The target is a type II toxin-antitoxin system HicB family antitoxin from an Anaerolineae bacterium, possibly just one domain of it.

Target sequence: MNNNPQHDLAYYLTLPYTIEVIADEDGGWFVHIPLLEGCMSQGDTWEEVLEMINDAKEGWLWVALKYGHIIPEPSVIEMQALQVE

Starting nanobody, numbered sequentially along the chain: EVQLQASGGGFVQPGGSLRLSCAASGSTFSKYSIGWFRQAPGKEREFVSAILRPSSSISYYADSVKGRFTISRDNSKNTVYLQMNSLRAEDTATYYCAPLSKGLYADDYDYWGQGTQVTVSS

A model of the two together, with the target as the first chain:
């Protein structure tokens, strides 16, 4: 278990998490956030699924903060890699 | 509407295998992507694996189960399976399946049904 008590929900909601989008042959969309394990949704229209994945992201982060889980952050590794080179 | 029933749990020794089933009733099983979740005593529910509806043929796994668990789908039987190999004590939990068209982190535990118990103990 890893805690980061200096960060709140608002902080994580500002981070640029990638959303992976897969169009369904039968119409509609599946979306997920690869860094947030299990944060995913499926809907019939883009507008619906975008709203649902944003709600799922907020819920995922809220649960992780409540229970002290590790929350992965985007882009930190890329900044560190640039400094090494 | 789709109604899902998880089954196939049991007691197994570490290193053993078990196959869970998620059977659907209703006429629209093929429209749903299906996820497996689990909850151990004293812990919150966590994601295990998901399989998208047949047109996509894509599966996802939590890092903790990658390489050990395999999700599959048989639309002729309206069933999703979770093959669990190389089981460990930390896999002990109640396992639930649910459609992905709803929020994955809904707090209403009664909505998920009873699930199926997997106990890994030497």
């Amino acid at each position: 278990m890893n805690n980061n008590p200096q960060h709140d929900l608002a902080y994580y909601l500002t981070l640029p998490y990638t959303i992976e989008v897969i169009a369904d042959e039968d119409g509609g969309w599946f979306v997920h956030i690869p860094l947030l394990e299990g944060c995913m949704s499926q809907g019939d229209t883009w507008e619906e699924v975008l709203e649902m994945i944003n709600d799922a992201k907020e819920g995922w982060l809220w649960v992780a903060l409540k229970y002290g889980h590790i929350i992965p952050e985007p882009s930190v590794i890329e900044m560190q890699a640039l400094q090494v080179e | 509407e789709v109604q899902l029933q998880a089954s196939g749990g049991g007691f197994v020794q570490p290193g053993g295998s078990l196959r869970l089933s998620c059977a659907a009733s209703g006429s629209t099983f093929s429209k749903y992507s299906i996820g497996w979740f689990r909850q151990a005593p004293g812990k919150e529910r966590e994601f295990v694996s998901a399989i998208l509806r047949p047109s996509s043929s894509i599966s996802y796994y939590a890092d903790s189960v990658k390489g050990r668990f395999t999700i599959s789908r048989d639309n002729s039987k309206n069933t999703v399976y979770l093959q669990m190999n190389s089981l460990r004590a930390e896999d002990t939990a109640t396992y639930y399946c649910a459609p992905l068209s709803k929020g994955l982190y809904a707090d209403d535990y009664d909505y998920w049904g009873q699930g199926t118990q997997v106990t890994v103990s030497s």

Every structure and binding effect described here is a computational prediction, not a measurement.

## Variant 1: positions 55, 100 and 105

Three binder edits come together: Ser55 to Asn, Leu100 to Ser and Tyr105 to Gln. The predicted loss is large, and the starting design remains the baseline.

In that design, Ser55 hydrogen-bonds to target Asp24, Leu100 rests against target Phe30 and Met40, and Tyr105 lies against target Trp60. The variant cannot be placed reliably. Making two greasy contacts polar is a plausible cause, though no edit is isolated.

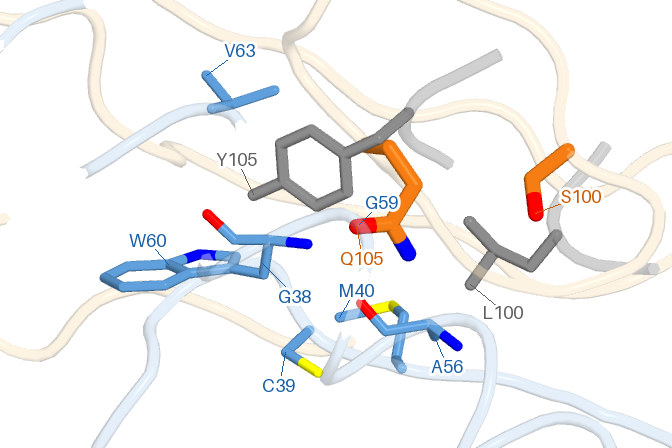
Tyr105 to Gln and Leu100 to Ser near target Met40 and Trp60, with old side chains gray, new ones orange and target residues blue. Dashes in these pictures mark polar contacts in a single prediction; the discussion ignores those that don't recur across predictions.

## Variant 2: positions 55, 104 and 105

With Ser55 to Tyr, Leu104 to Arg and Tyr105 to Leu, computed binding goes down, so the baseline stands.

Again the pose is uncertain. The edits remove a small hydrogen-bonding residue, put a charge where leucine grazed target Met40, and take the ring away from target Trp60. Any of these could matter.

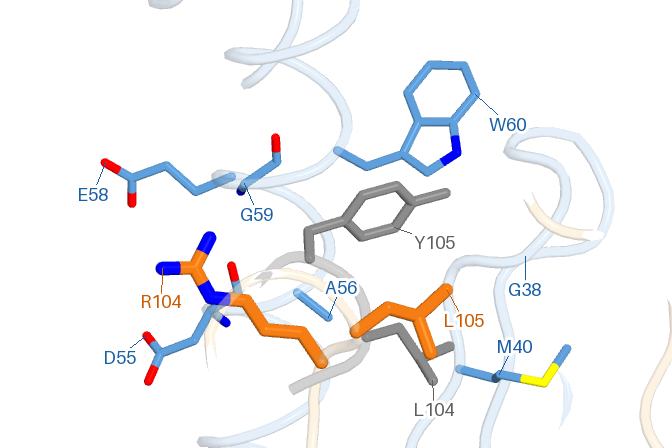
Tyr105 to Leu and Leu104 to Arg, laid onto the baseline pose near target Met40 and Trp60.

## Variant 3: position 52

Leu52 to Met, in the binder's CDR2 loop, leaves predicted affinity essentially unchanged and is not kept.

Both side chains lean on target Phe30, so these similarly sized nonpolar residues appear to do the same job.

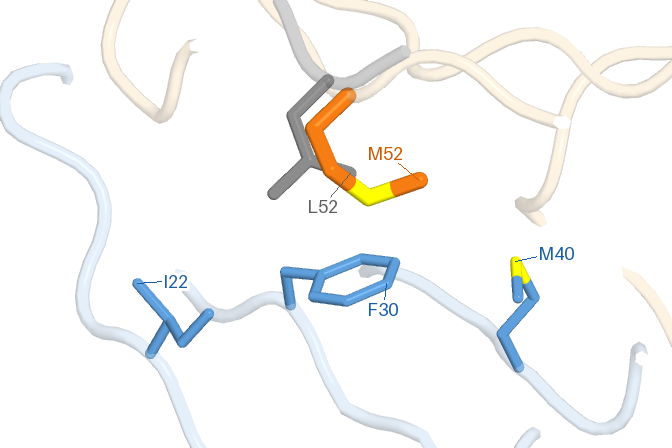
Leu52 to Met beside target Ile22, Phe30 and Met40.

## Variant 4: position 54

Pro54 to Ser, also in CDR2, is predicted to improve binding and becomes the baseline.

Proline makes no consistent contact, and serine only brushes target Asp24. However, binder Ser55 switches its hydrogen bond from target Asp24 to Glu25, and binder Asp107 gains a salt bridge with target Lys66. Removing proline's backbone constraint may let the loop settle differently.

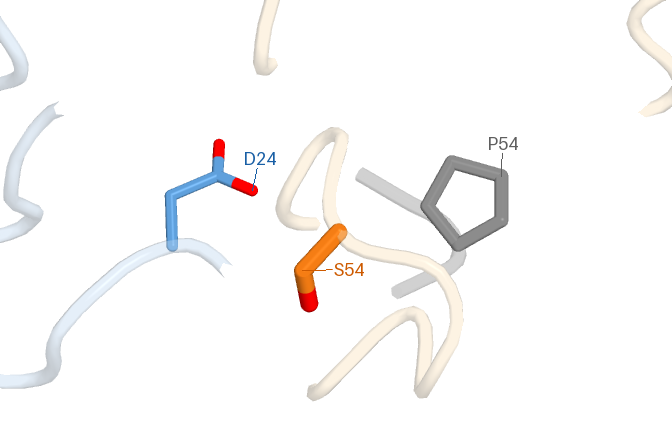
Pro54 to Ser near target Asp24.

## Variant 5: position 33

Ser33 to Gln, in CDR1, sends computed binding sharply down and is dropped.

Serine hydrogen-bonds to target Gln42, with a backbone bond adding to the link. With glutamine, no dependable pose emerges. Although also polar, it reaches farther, which may spoil a short-range pairing.

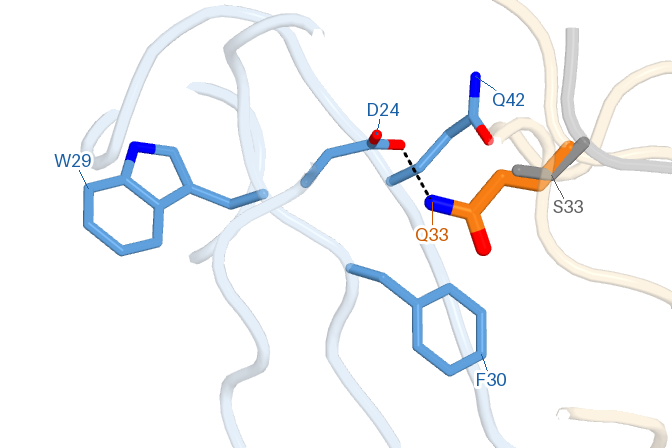
Ser33 to Gln beside target Asp24, Phe30 and Gln42.

## Variant 6: positions 33, 58 and 104

Combining Ser33 to Tyr, Ile58 to Leu and Leu104 to Asn is inferior by the score, and the baseline holds.

Tyr33 hydrogen-bonds to target Asp24 and touches Phe30 and Gln42, so a large residue can fit, but serine's bonds to Gln42 vanish. Leu58 loses a faint contact with target Ile22, and Asn104 skims target Ala56 instead of Met40. Binder Arg53 and Ser55 also lose contacts. The new interactions apparently fail to repay these losses.

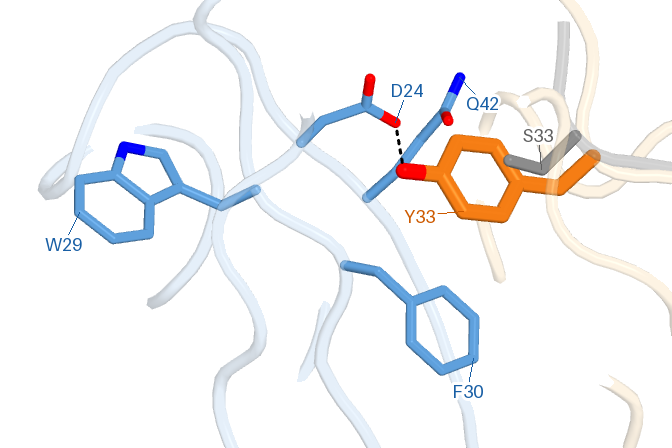
Ser33 to Tyr among target Asp24, Trp29, Phe30 and Gln42.

## Variant 7: positions 53, 100 and 105

Arg53 to Gln, Leu100 to Glu and Tyr105 to Glu bring a large predicted loss, and none is retained.

Baseline Arg53 forms salt bridges with target Asp24 and Asp44, while Leu100 and Tyr105 cover nonpolar surface. The variant has no trustworthy pose. Removing a positive charge and adding two negative ones probably suits this acidic target poorly.

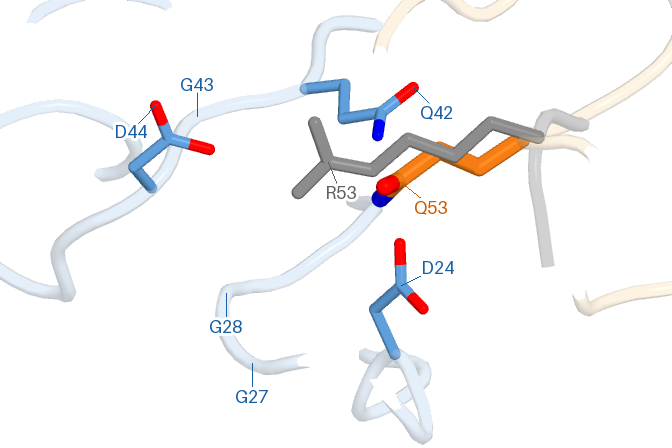
Arg53 to Gln, laid onto the baseline pose near target Asp24, Gln42 and Asp44.

## Variant 8: position 53

Predicted affinity decreases with Arg53 to Leu alone, so arginine stays.

Leucine just grazes target Asp24 and Gln42, giving up both salt bridges and a hydrogen bond to the backbone of target Gly27. This suggests that arginine's charged tip matters here.

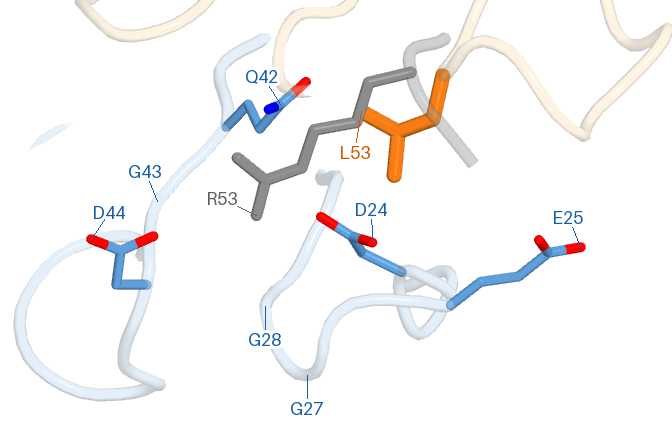
Arg53 to Leu near target Asp24, Gly27, Gln42 and Asp44.

## Variant 9: position 50

Ala50 to Leu, in CDR2, is predicted to impair binding and is set aside.

Alanine scarcely reaches target Met40, whereas leucine presses against both Met40 and Phe30. Yet binder Arg53 loses its packing against target Asp24 and its bond to Gly27. The added bulk may displace a more valuable neighbor.

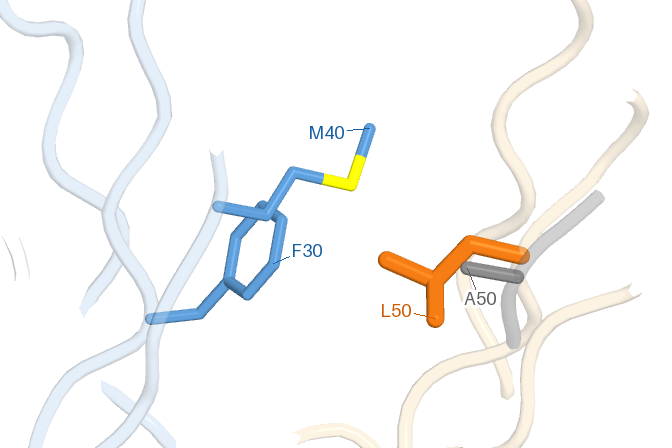
Ala50 to Leu against target Phe30 and Met40.

## Variant 10: position 55

Computed binding holds about level with Ser55 to Ala, and the baseline is unchanged.

Without the hydroxyl, the hydrogen bond to target Glu25 becomes a light touch. The salt bridge from binder Asp107 to target Lys66 also disappears. Neither seems essential, perhaps because water can satisfy these groups.

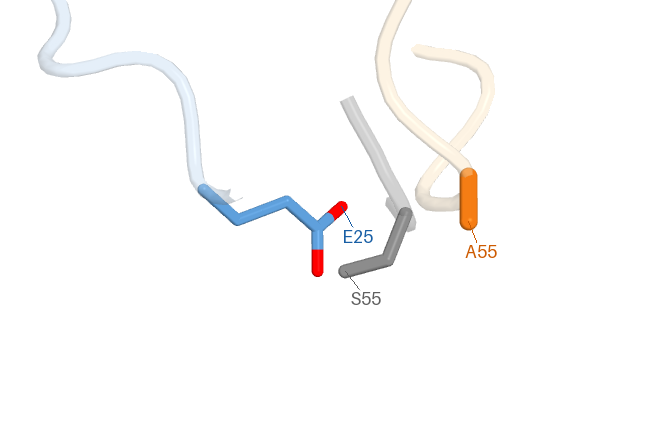
Ser55 to Ala beside target Glu25.

## Variant 11: position 58

Ile58 to Leu, in CDR2, is about equal by the score and is not adopted.

Either isomer makes only glancing contact with target Ile22. This hints that the loss in variant 6 comes from its other edits.

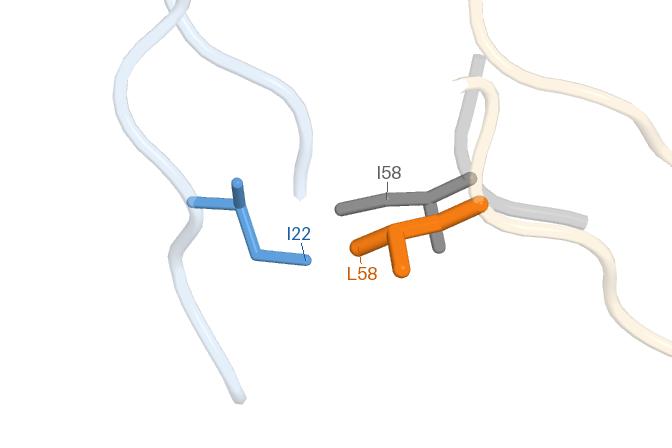
Ile58 to Leu near target Ile22.

## Variant 12: positions 54, 55 and 101

Ser54 to Leu, Ser55 to Ala and Ser101 to Gly give a predicted loss, leaving the baseline in place.

Leu54 sits against target Asp24, Ala55 loses hold of target Glu25, and Gly101 brushes target Ser41 as well as Met52. Since Ala55 alone is neutral, suspicion falls on a greasy residue beside an acid, or on glycine loosening CDR3.

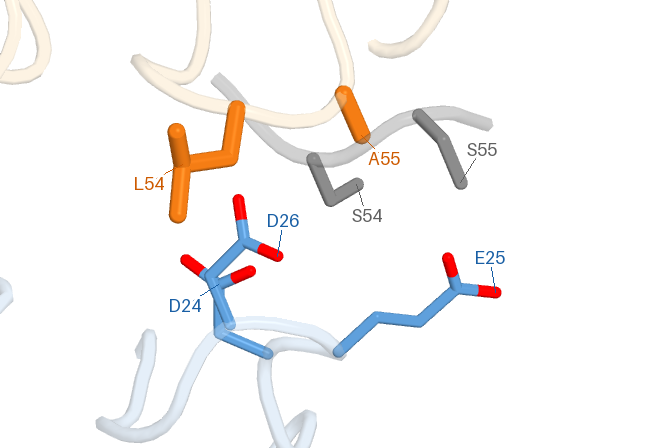
Ser54 to Leu and Ser55 to Ala along target Asp24, Glu25 and Asp26.

## Variant 13: position 52

Predicted affinity increases with Leu52 to Arg, which becomes the baseline.

Arginine preserves leucine's contact with target Phe30 and adds packing against Ile22, a hydrogen bond to the Ala23 backbone and a salt bridge with Asp24. Its hydrocarbon stem and charged tip seem well matched to this partly greasy, partly acidic site. Elsewhere, binder Arg53 trades its bond to target Gly27 for one to Gly43, and binder Leu100 gains a backbone bond to target Ser41, while Tyr105 leaves target Trp60.

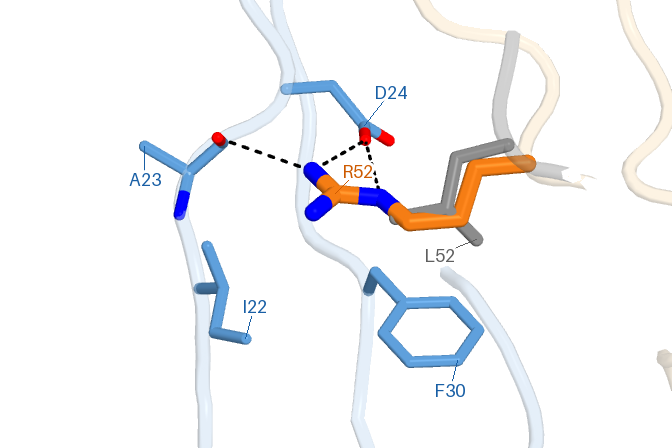
Leu52 to Arg among target Ile22, Ala23, Asp24 and Phe30.

## Variant 14: positions 57, 101 and 106

Ser57 to Gly, Ser101 to Thr and Ala106 to Ser are together superior by the score, and all enter the baseline.

Binder positions 57 and 106 make no lasting contact before or after. Thr101 exchanges serine's backbone bond to target Ser41 for light contact with Ser41 and Met52. The gains lie nearby in CDR3: Lys102 forms a salt bridge with target Glu51 and rests on Met52, and the Gly103 backbone bonds to target Asp55. The loop may sit better against this helix, but no single edit can be credited.

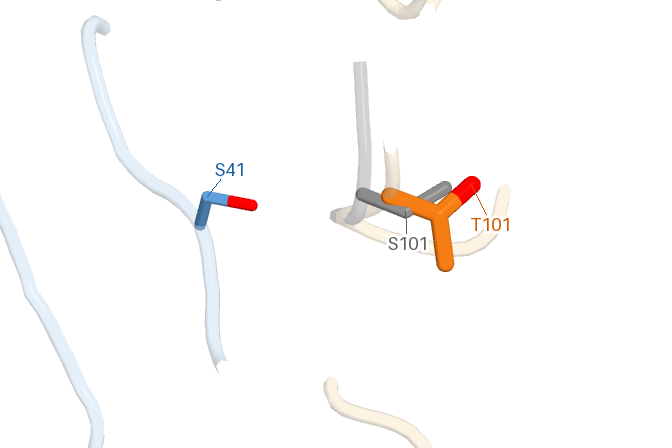
Ser101 to Thr beside target Ser41.

## Variant 15: position 52

Arg52 to Lys is predicted to impair binding severely, so arginine is kept.

Lysine retains the contacts with target Ile22 and Phe30 and the Asp24 salt bridge, but misses the Ala23 backbone. Binder Lys102 and Gly103 also lose their bonds to the target helix. Charge alone is evidently insufficient, and arginine's branched tip may help orient the binder. The local contacts do not fully explain so large a drop.

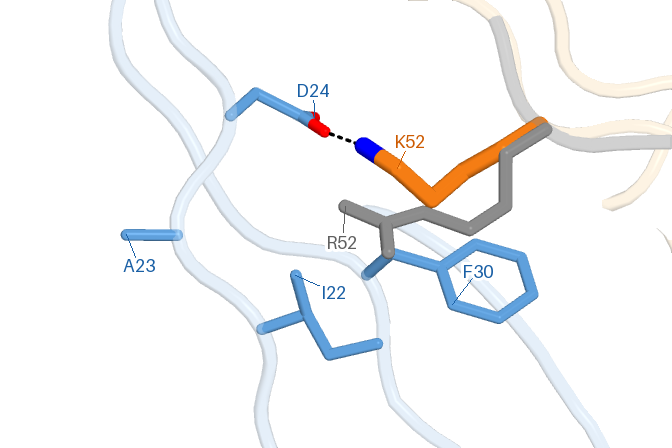
Arg52 to Lys near target Ile22, Ala23, Asp24 and Phe30.

## Variant 16: position 53

On the current baseline, Arg53 to Leu causes a large predicted loss and is discarded.

Arginine bridges target Asp24 and Asp44, bonds to the Trp29 and Gly43 backbones, and lies along Gln42. Leucine holds none of these. Binder Arg52 also loses target Ala23, and Lys102 loses target Glu51 and Met52, despite a new backbone bond from Leu100 to target Gln42. The penalty exceeds that in variant 8, perhaps because more contacts now depend on Arg53.

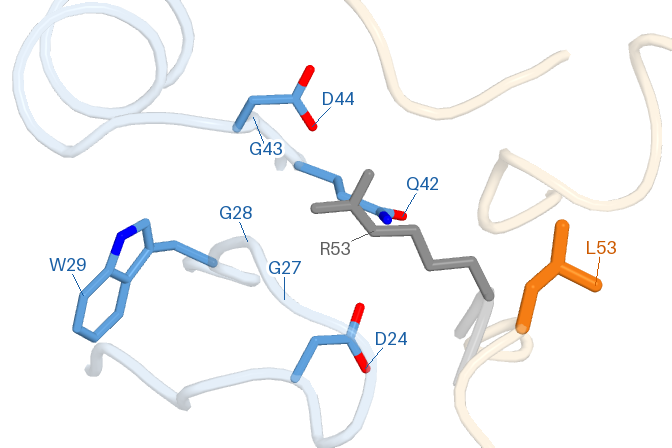
Arg53 to Leu near target Asp24, Trp29, Gly43 and Asp44.

## What the target wants

The best design is variant 14, carrying Leu52 to Arg, Pro54 to Ser, Ser57 to Gly, Ser101 to Thr and Ala106 to Ser. It is far superior to the start by the score, and its predicted interface is moderately confident.

Final sequence: EVQLQASGGGFVQPGGSLRLSCAASGSTFSKYSIGWFRQAPGKEREFVSAIRRSSSGISYYADSVKGRFTISRDNSKNTVYLQMNSLRAEDTATYYCAPLTKGLYSDDYDYWGQGTQVTVSS

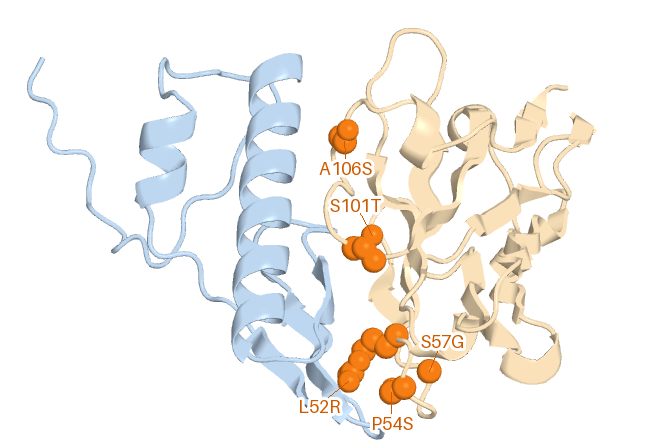
The final complex, with the target pale blue, the binder pale orange and side chains differing from the start as orange spheres.

The predictions favor arginines at binder positions 52 and 53, engaging target Asp24, Asp44 and nearby backbone. They also favor Ser33 for bonding to target Gln42, a small residue at 50, and serine over proline at 54. Positions 55 and 58 tolerate conservative edits.

In the model, binder Phe47, Tyr60 and Leu100 cover the nonpolar patch around target Phe30 and Met40, while Lys102, Gly103 and Tyr105 meet the helix beyond Glu51. These roles are less certain, as none is edited alone.

The predictions argue against lysine at 52, leucine at 50 or 53, glutamine at 33 and, more tentatively, polar or acidic replacements for Leu100 and Tyr105.